The starting design was a 72-residue minibinder whose three helices were modelled against the strands and an adjoining loop of a bacterial DUF4440 domain-containing protein.

Target: MKELENYILSVNTCDEALIREVWSAQDICSMIFPKGEIEGLQAIIDSFYHGAMAQYEKRKLQQDAVKIQEFGDITIVRFYWTLYAIMRDSGEHIINKGRETQVYRSFPTGKKLIHVHYSRLP

Starting binder: HIPSKSESHELNEARIEAGLNPNELRLKQKQRAIVEMAFKLDSEGEQAELQRQLDEFEAEAIKHGAYFLLLF

A model of the two together, with the target as the first chain:
Amino acid sequence: MKELENYILSVNTCDEALIREVWSAQDICSMIFPKGEIEGLQAIIDSFYHGAMAQYEKRKLQQDAVKIQEFGDITIVRFYWTLYAIMRDSGEHIINKGRETQVYRSFPTGKKLIHVHYSRLP
Amino acid sequence: HIPSKSESHELNEARIEAGLNPNELRLKQKQRAIVEMAFKLDSEGEQAELQRQLDEFEAEAIKHGAYFLLLF
């Protein structure tokens, strides 16, 4: 799924232009992650991309076991993920794993991300 | 002399490794190698090898009780 690949690239790069292409501009977007909940695209940019993800100097996010369910103009994507990263301050190499649910809405221009919920594996 | 960011990270890694027992040290060094491989790889064949190495690392960390390597 091209849109999922673009989301992954947005996490790896934290590129704002790509982030704004991946997420819906027409919807109130939201994210639930281990540290809390975020509502609104600008808050997601500030807290998730420039907060949580910016703690890493380098990031490579990979999906596994991707399942896609389409319900009219809504698409639900579920997958396992692995994050390979280097901590910005300490330089420590880390591997984190988790599971994720994503919700997309279809527009004439393609599917746009409206909600992400992820958790770490125990 | 003010160490560069790269030099500071190397010193911190050395400090962390000095506190590990031999099995933990070997697993930590393998974790570093896996992460470096992930940043360099870009083909489907290489991704399958990366996944195999990750699976082996995780099984080995569990076997040796090195659970701190499996958590953030």

All structures and binding outcomes here are computational predictions, and none came from an assay.

Helix 2 sat at the centre, with binder V35 against target Y84, H93 and I95, and binder F39 against target K58, R59, K60, A85 and I86. Helix 1 met the target loop around R88 to S90, while helix 3 reached target Q62, Y84, I95 and K97. Every substitution below was in the binder.

Step 1 was Q31W/I34M, in helix 2. Both original residues touched target I95, and I34 also met target Y84. In terms of predicted binding, the pair left the binder on par with the running best, then the starting design. W31 spread over target H93, I94 and I95, but M34 lost Y84 and binder K28 lost its salt bridge to target E92. Gains and losses may have cancelled.

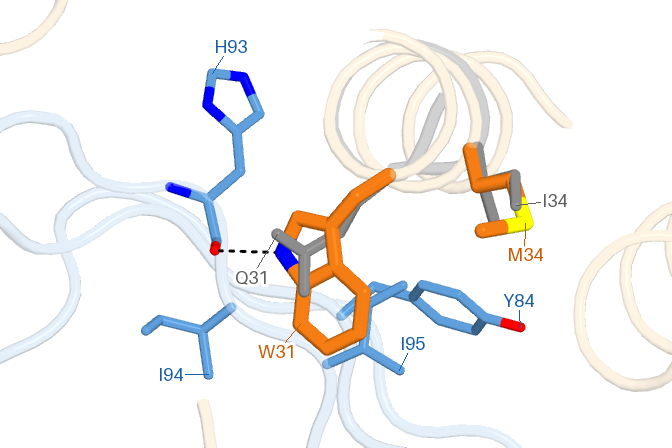
Q31W/I34M near target Y84 and H93 to I95, with old side chains gray, new ones orange and target residues blue. Dashes in these pictures mark polar contacts in a single prediction; the text counts only contacts that most of the models share.

Step 2, V35H, replaced the valine lying against target Y84, H93 and I95. With it in place, predicted binding was weaker than for the running best. The variant could not be placed reliably, but a larger, polar ring plausibly suited this hydrophobic patch poorly.

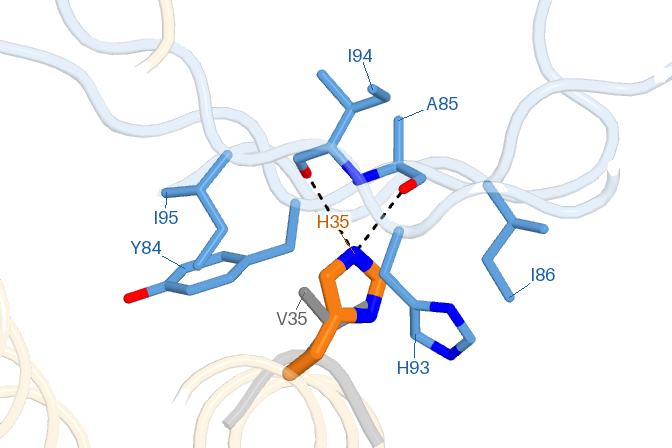
V35H among target Y84, I86, H93 and I95.

Step 3 was H9Y, in helix 1, where the histidine hydrogen-bonded to the backbone of target R88 and D89 and rested on S90 and G91. Predicted binding afterwards: essentially unchanged. Tyrosine lost the D89 bond but kept the other contacts, apparently an adequate replacement.

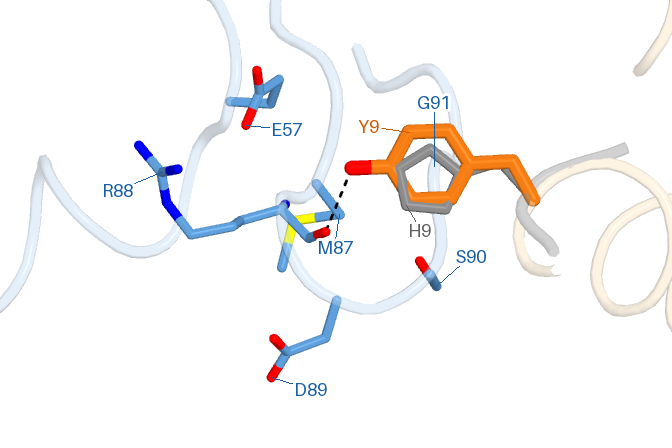
H9Y beside target R88 to G91.

Step 4 was E36D/L54Y/L71M. E36 hydrogen-bonded to target H93, L54 in helix 3 touched target I95, and L71 in the tail grazed target N96 and P122. When these were made, modelled binding stayed put. D36 kept the bond, Y54 added target K97, and the M71 backbone bonded to target R120. Losing the salt bridge from binder E58 to K97 may have offset the gains.

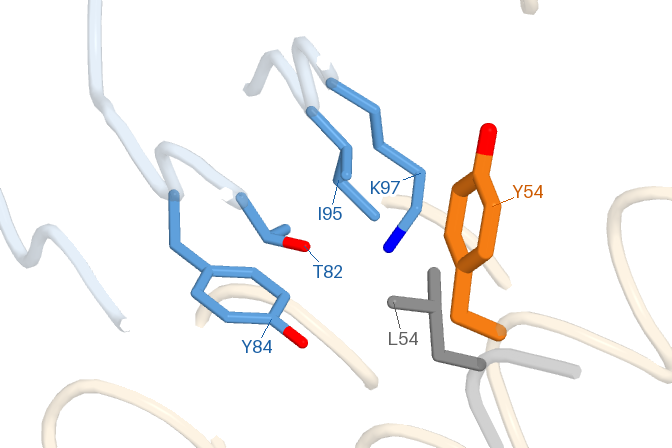
L54Y near target Y84, I95 and K97.

Step 5 was K28I/E36A/F72Y. K28 paired with target E92, E36 bonded to target H93, and the terminal F72 brushed target R120. The resulting binder was predicted to bind far more loosely and had no dependable pose. Removing two polar interactions together was a possible cause, though no substitution was isolated.

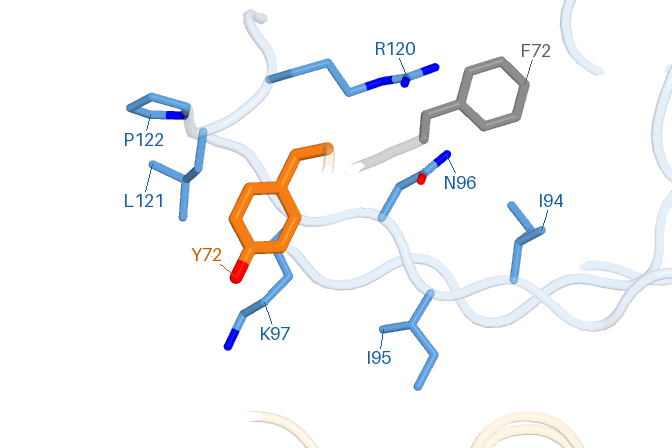
F72Y laid onto the earlier design's pose, near target I94, N96 and R120.

Step 6, F72Q, changed only that terminal phenylalanine, with its faint contact to target R120. The variant showed improved predicted binding and became the running best. Q72 lay against target I94 and bonded through its backbone to R120, suggesting that a slimmer, polar residue let the tail settle closer.

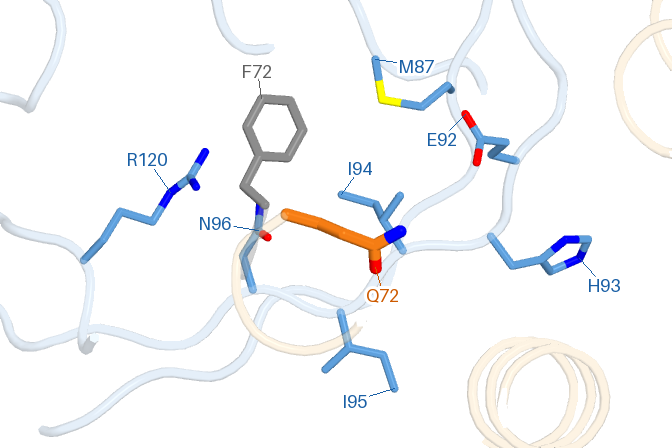
F72Q beside target I94, N96 and R120.

Step 7 was L41A, in the loop after helix 2, where leucine only skimmed target K60. In terms of computed binding, it made the binder superior to the running best and was carried forward. The A41 backbone bonded to K60 and binder F39 gained target Y84, although binder Q72 lost its R120 bond. Trimming the side chain probably eased the backbone's approach.

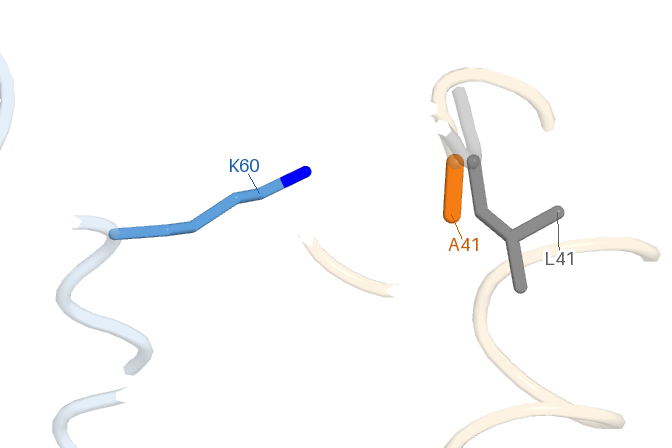
L41A next to target K60.

Step 8 was N12T/I34R. In the starting model, N12 in helix 1 bonded to the backbone of target S90, and I34 lay on target Y84 and I95. With both in place, predicted binding was far weaker than for the running best. No trustworthy pose emerged. A charge on the hydrophobic patch may have been costly, but N12T could also have contributed.

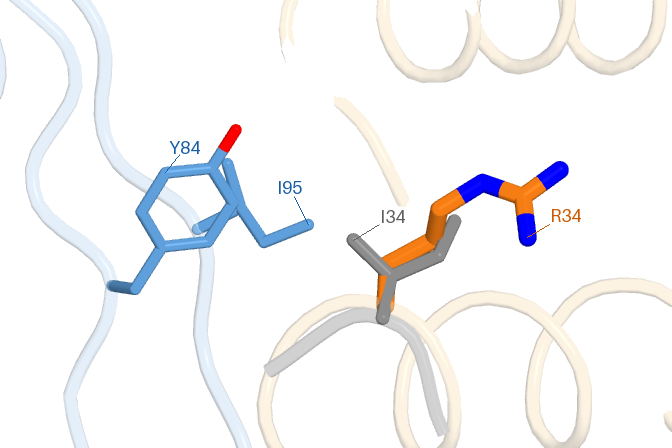
I34R near target Y84 and I95.

Step 9, Q31R/L71N, replaced residues resting on target I95 and P122, respectively. Predicted binding afterwards: improved, and both were kept. R31 retained I95, bonded to the backbone of target H93, and took over the salt bridge to target E92 from binder K28. N71 bonded to the backbone of target K97 and L121. Either may have helped by satisfying exposed backbone groups.

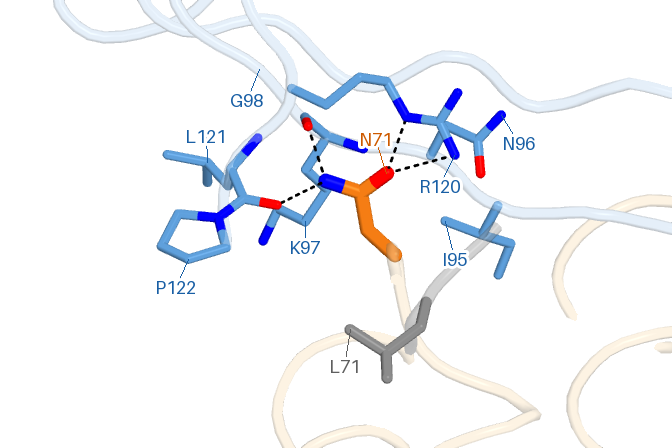
L71N among target K97, L121 and P122.

Step 10, N12Q, lengthened a residue that by then hardly reached target S90. When it was made, predicted binding held level. Q12 found no lasting partner, so this amide probably contributed little.

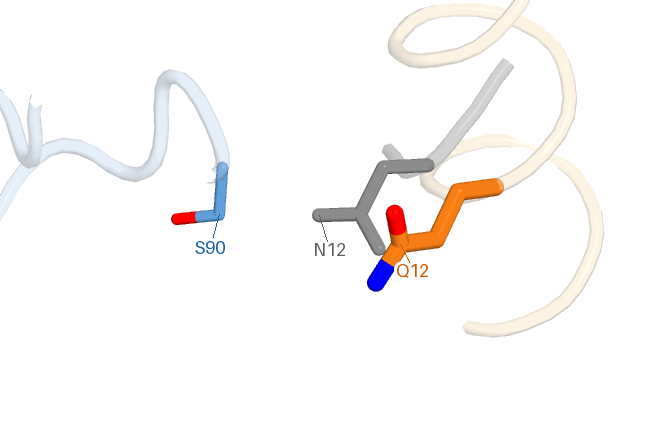
N12Q near target S90.

Step 11, R31F, replaced the arginine engaging target E92, H93 and I95. The binder was then expected to bind more loosely than the running best. F31 covered target H93, I94 and I95, but made neither the salt bridge nor the backbone hydrogen bond, and binder I34, E58 and N71 also lost contacts. Aromatic packing apparently could not replace arginine's polar interactions.

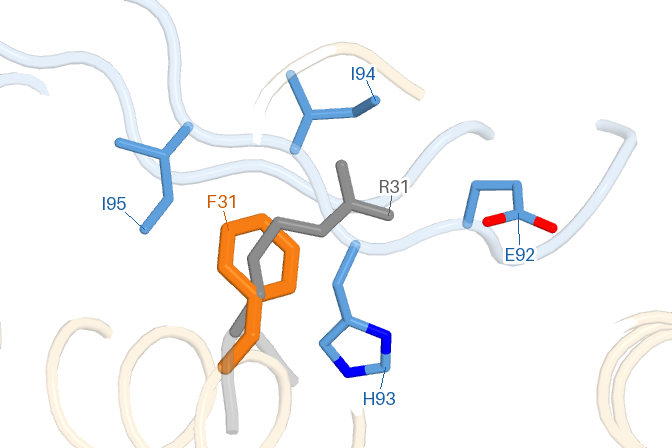
R31F over target E92 to I95.

Step 12 was H9F. The histidine then bonded to the backbone of target R88 and lay along D89, S90 and G91. The variant showed essentially unchanged predicted binding. Phenylalanine kept the packing without the bond. Together with H9Y, this suggested that a ring against the loop was sufficient.

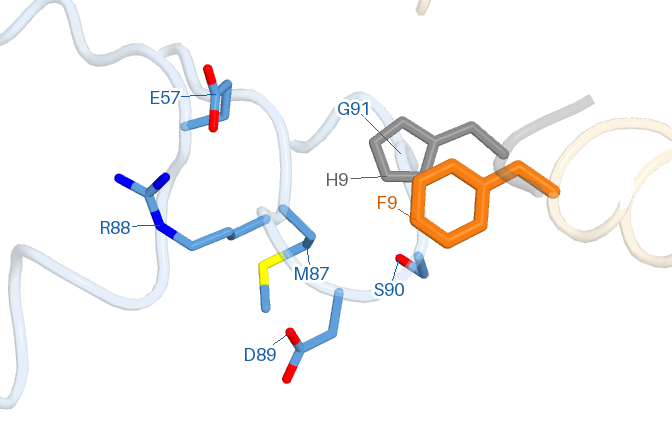
H9F beside target R88 to G91.

Step 13 was E13I/K28F/Q29K. E13 in helix 1 grazed target S90 and E92, while K28 and Q29 in helix 2 had no persistent contact. In terms of predicted binding, the set made the binder superior to the running best, and all three were carried forward. I13 and F28 both leaned on E92, K29 stayed free, and binder R31 gained target I94. Removing an acid near E92 and packing around its salt bridge may have helped, though the individual contributions were unresolved.

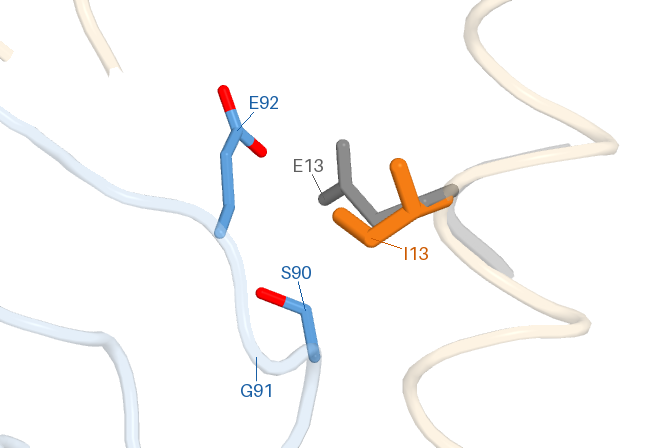
E13I near target S90, G91 and E92.

Step 14 was R31S/R32Q/E36Y. R31 engaged target E92 through I95, while R32 and E36 both contacted target H93. With these in place, computed binding was far weaker than for the running best. S31 bonded to H93 and Q32 still touched it, but Y36 had no stable partner and binder F28 left E92. Losing arginine's reach and charge was a likely contributor, consistent with R31F.

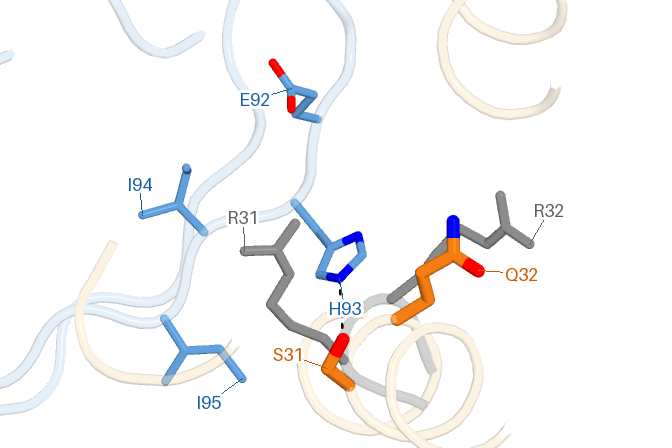
R31S and R32Q along target E92 to I95.

Step 15 was E36N/F39W. E36 bonded to target H93, and F39 lay across target K58 to K60 and Y84 to I86. Predicted binding afterwards: about the same. N36 kept the hydrogen bond and W39 met the same residues as phenylalanine, which seemed to preserve the interface.

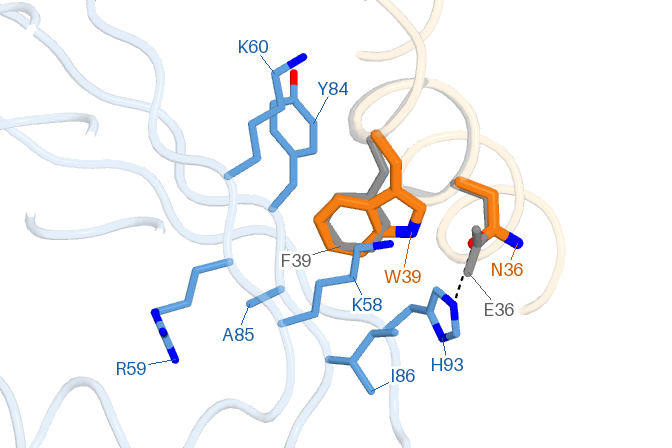
E36N/F39W near target K58 to K60, Y84 to I86 and H93.

Step 16, E36Q, neutralized the glutamate bonded to target H93. When it was made, modelled binding stayed put. Q36 only brushed H93, while binder N71 gained packing against target N96 and K97. Neither the charge nor the bond at position 36 appeared essential.

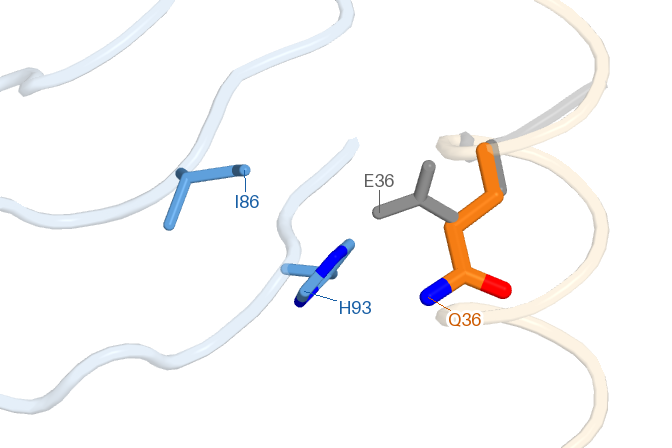
E36Q near target I86 and H93.

Step 17 was F28K/F39Y/Q72L. F28 rested on target E92, F39 spanned two target strands, and the Q72 backbone bonded to target N96 and R120. This binder was predicted to bind far more loosely than the running best. K28 formed a salt bridge with E92, but binder I13 and R31 stopped packing there. Y39 lost target Y84 and A85, and L72 traded its bonds for contact with target P122. Any of these losses could have mattered.

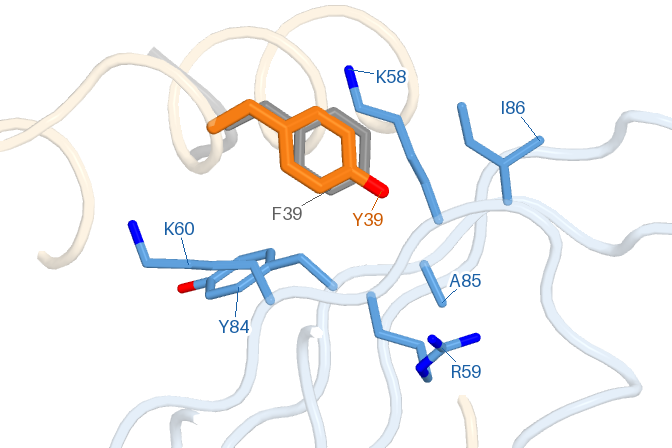
F39Y near target K58 to K60 and Y84 to I86.

Step 18, N71Q, lengthened a residue that paired backbone to backbone with target I95 and bonded to the backbone of target K97 and L121. The variant showed essentially unchanged predicted binding. Q71 kept only the L121 bond, so the contacts did not explain the tolerance.

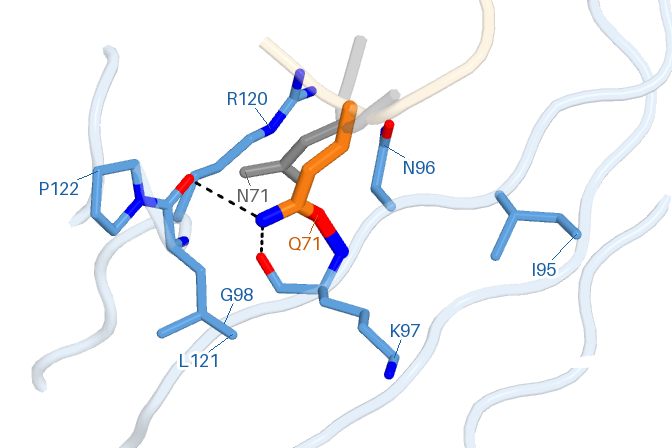
N71Q among target I95, K97 and L121.

Step 19 was F39W alone, enlarging the ring that lay across target K58 to K60 and Y84 to I86. In terms of predicted binding, it made the binder far inferior to the running best, with no reliable placement. Bulk alone could not account for this, since tryptophan had been tolerated alongside E36N. Its fit may have depended on that neighbour one helical turn away.

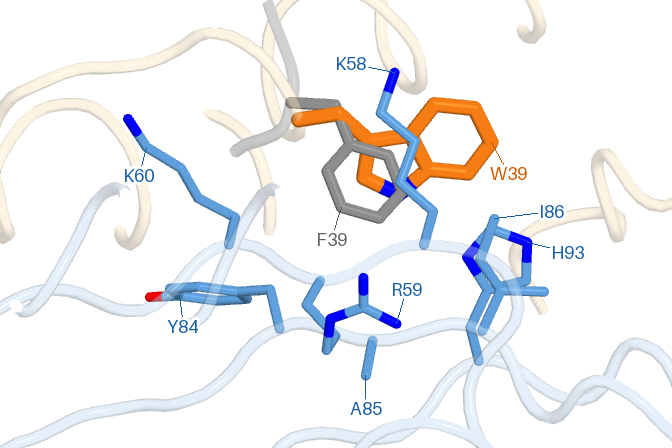
F39W near target K58 to K60, Y84 to I86 and H93.

The best design overall came from step 13 and carried E13I/K28F/Q29K/Q31R/L41A/L71N/F72Q. It was predicted to bind far better than the start, with a confidently modelled interface.

Final binder: HIPSKSESHELNIARIEAGLNPNELRLFKKRRAIVEMAFKADSEGEQAELQRQLDEFEAEAIKHGAYFLLNQ

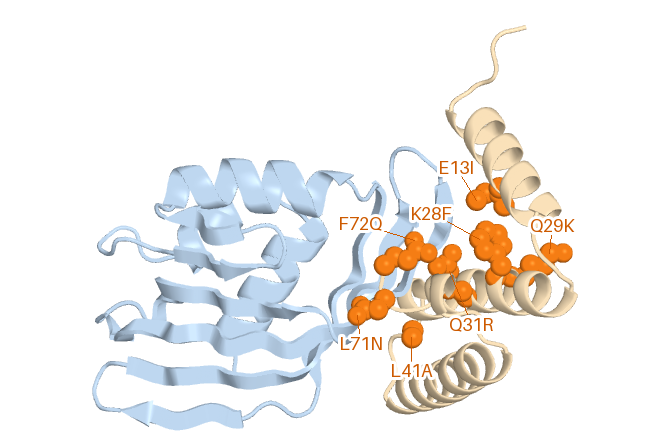
The final complex, with the target pale blue, the binder pale orange and side chains that differ from the start as orange spheres.

The predictions favored a hydrophobic centre on target Y84 and I95, supplied by binder I34, V35, L50 and L54, with phenylalanine at binder position 39 spanning two strands. They favored arginine at 31, pairing with target E92 and the H93 backbone, flanked by nonpolar residues at 13 and 28. Alanine at 41 suited the approach to target K60, and amides at 71 and 72 suited a tail held by backbone hydrogen bonds. Binder position 9 accepted each ring tried, and 36 accepted acids or amides. The predictions argued against histidine at 35, replacing R31, or enlarging F39 on its own, and less certainly against a charge at 34.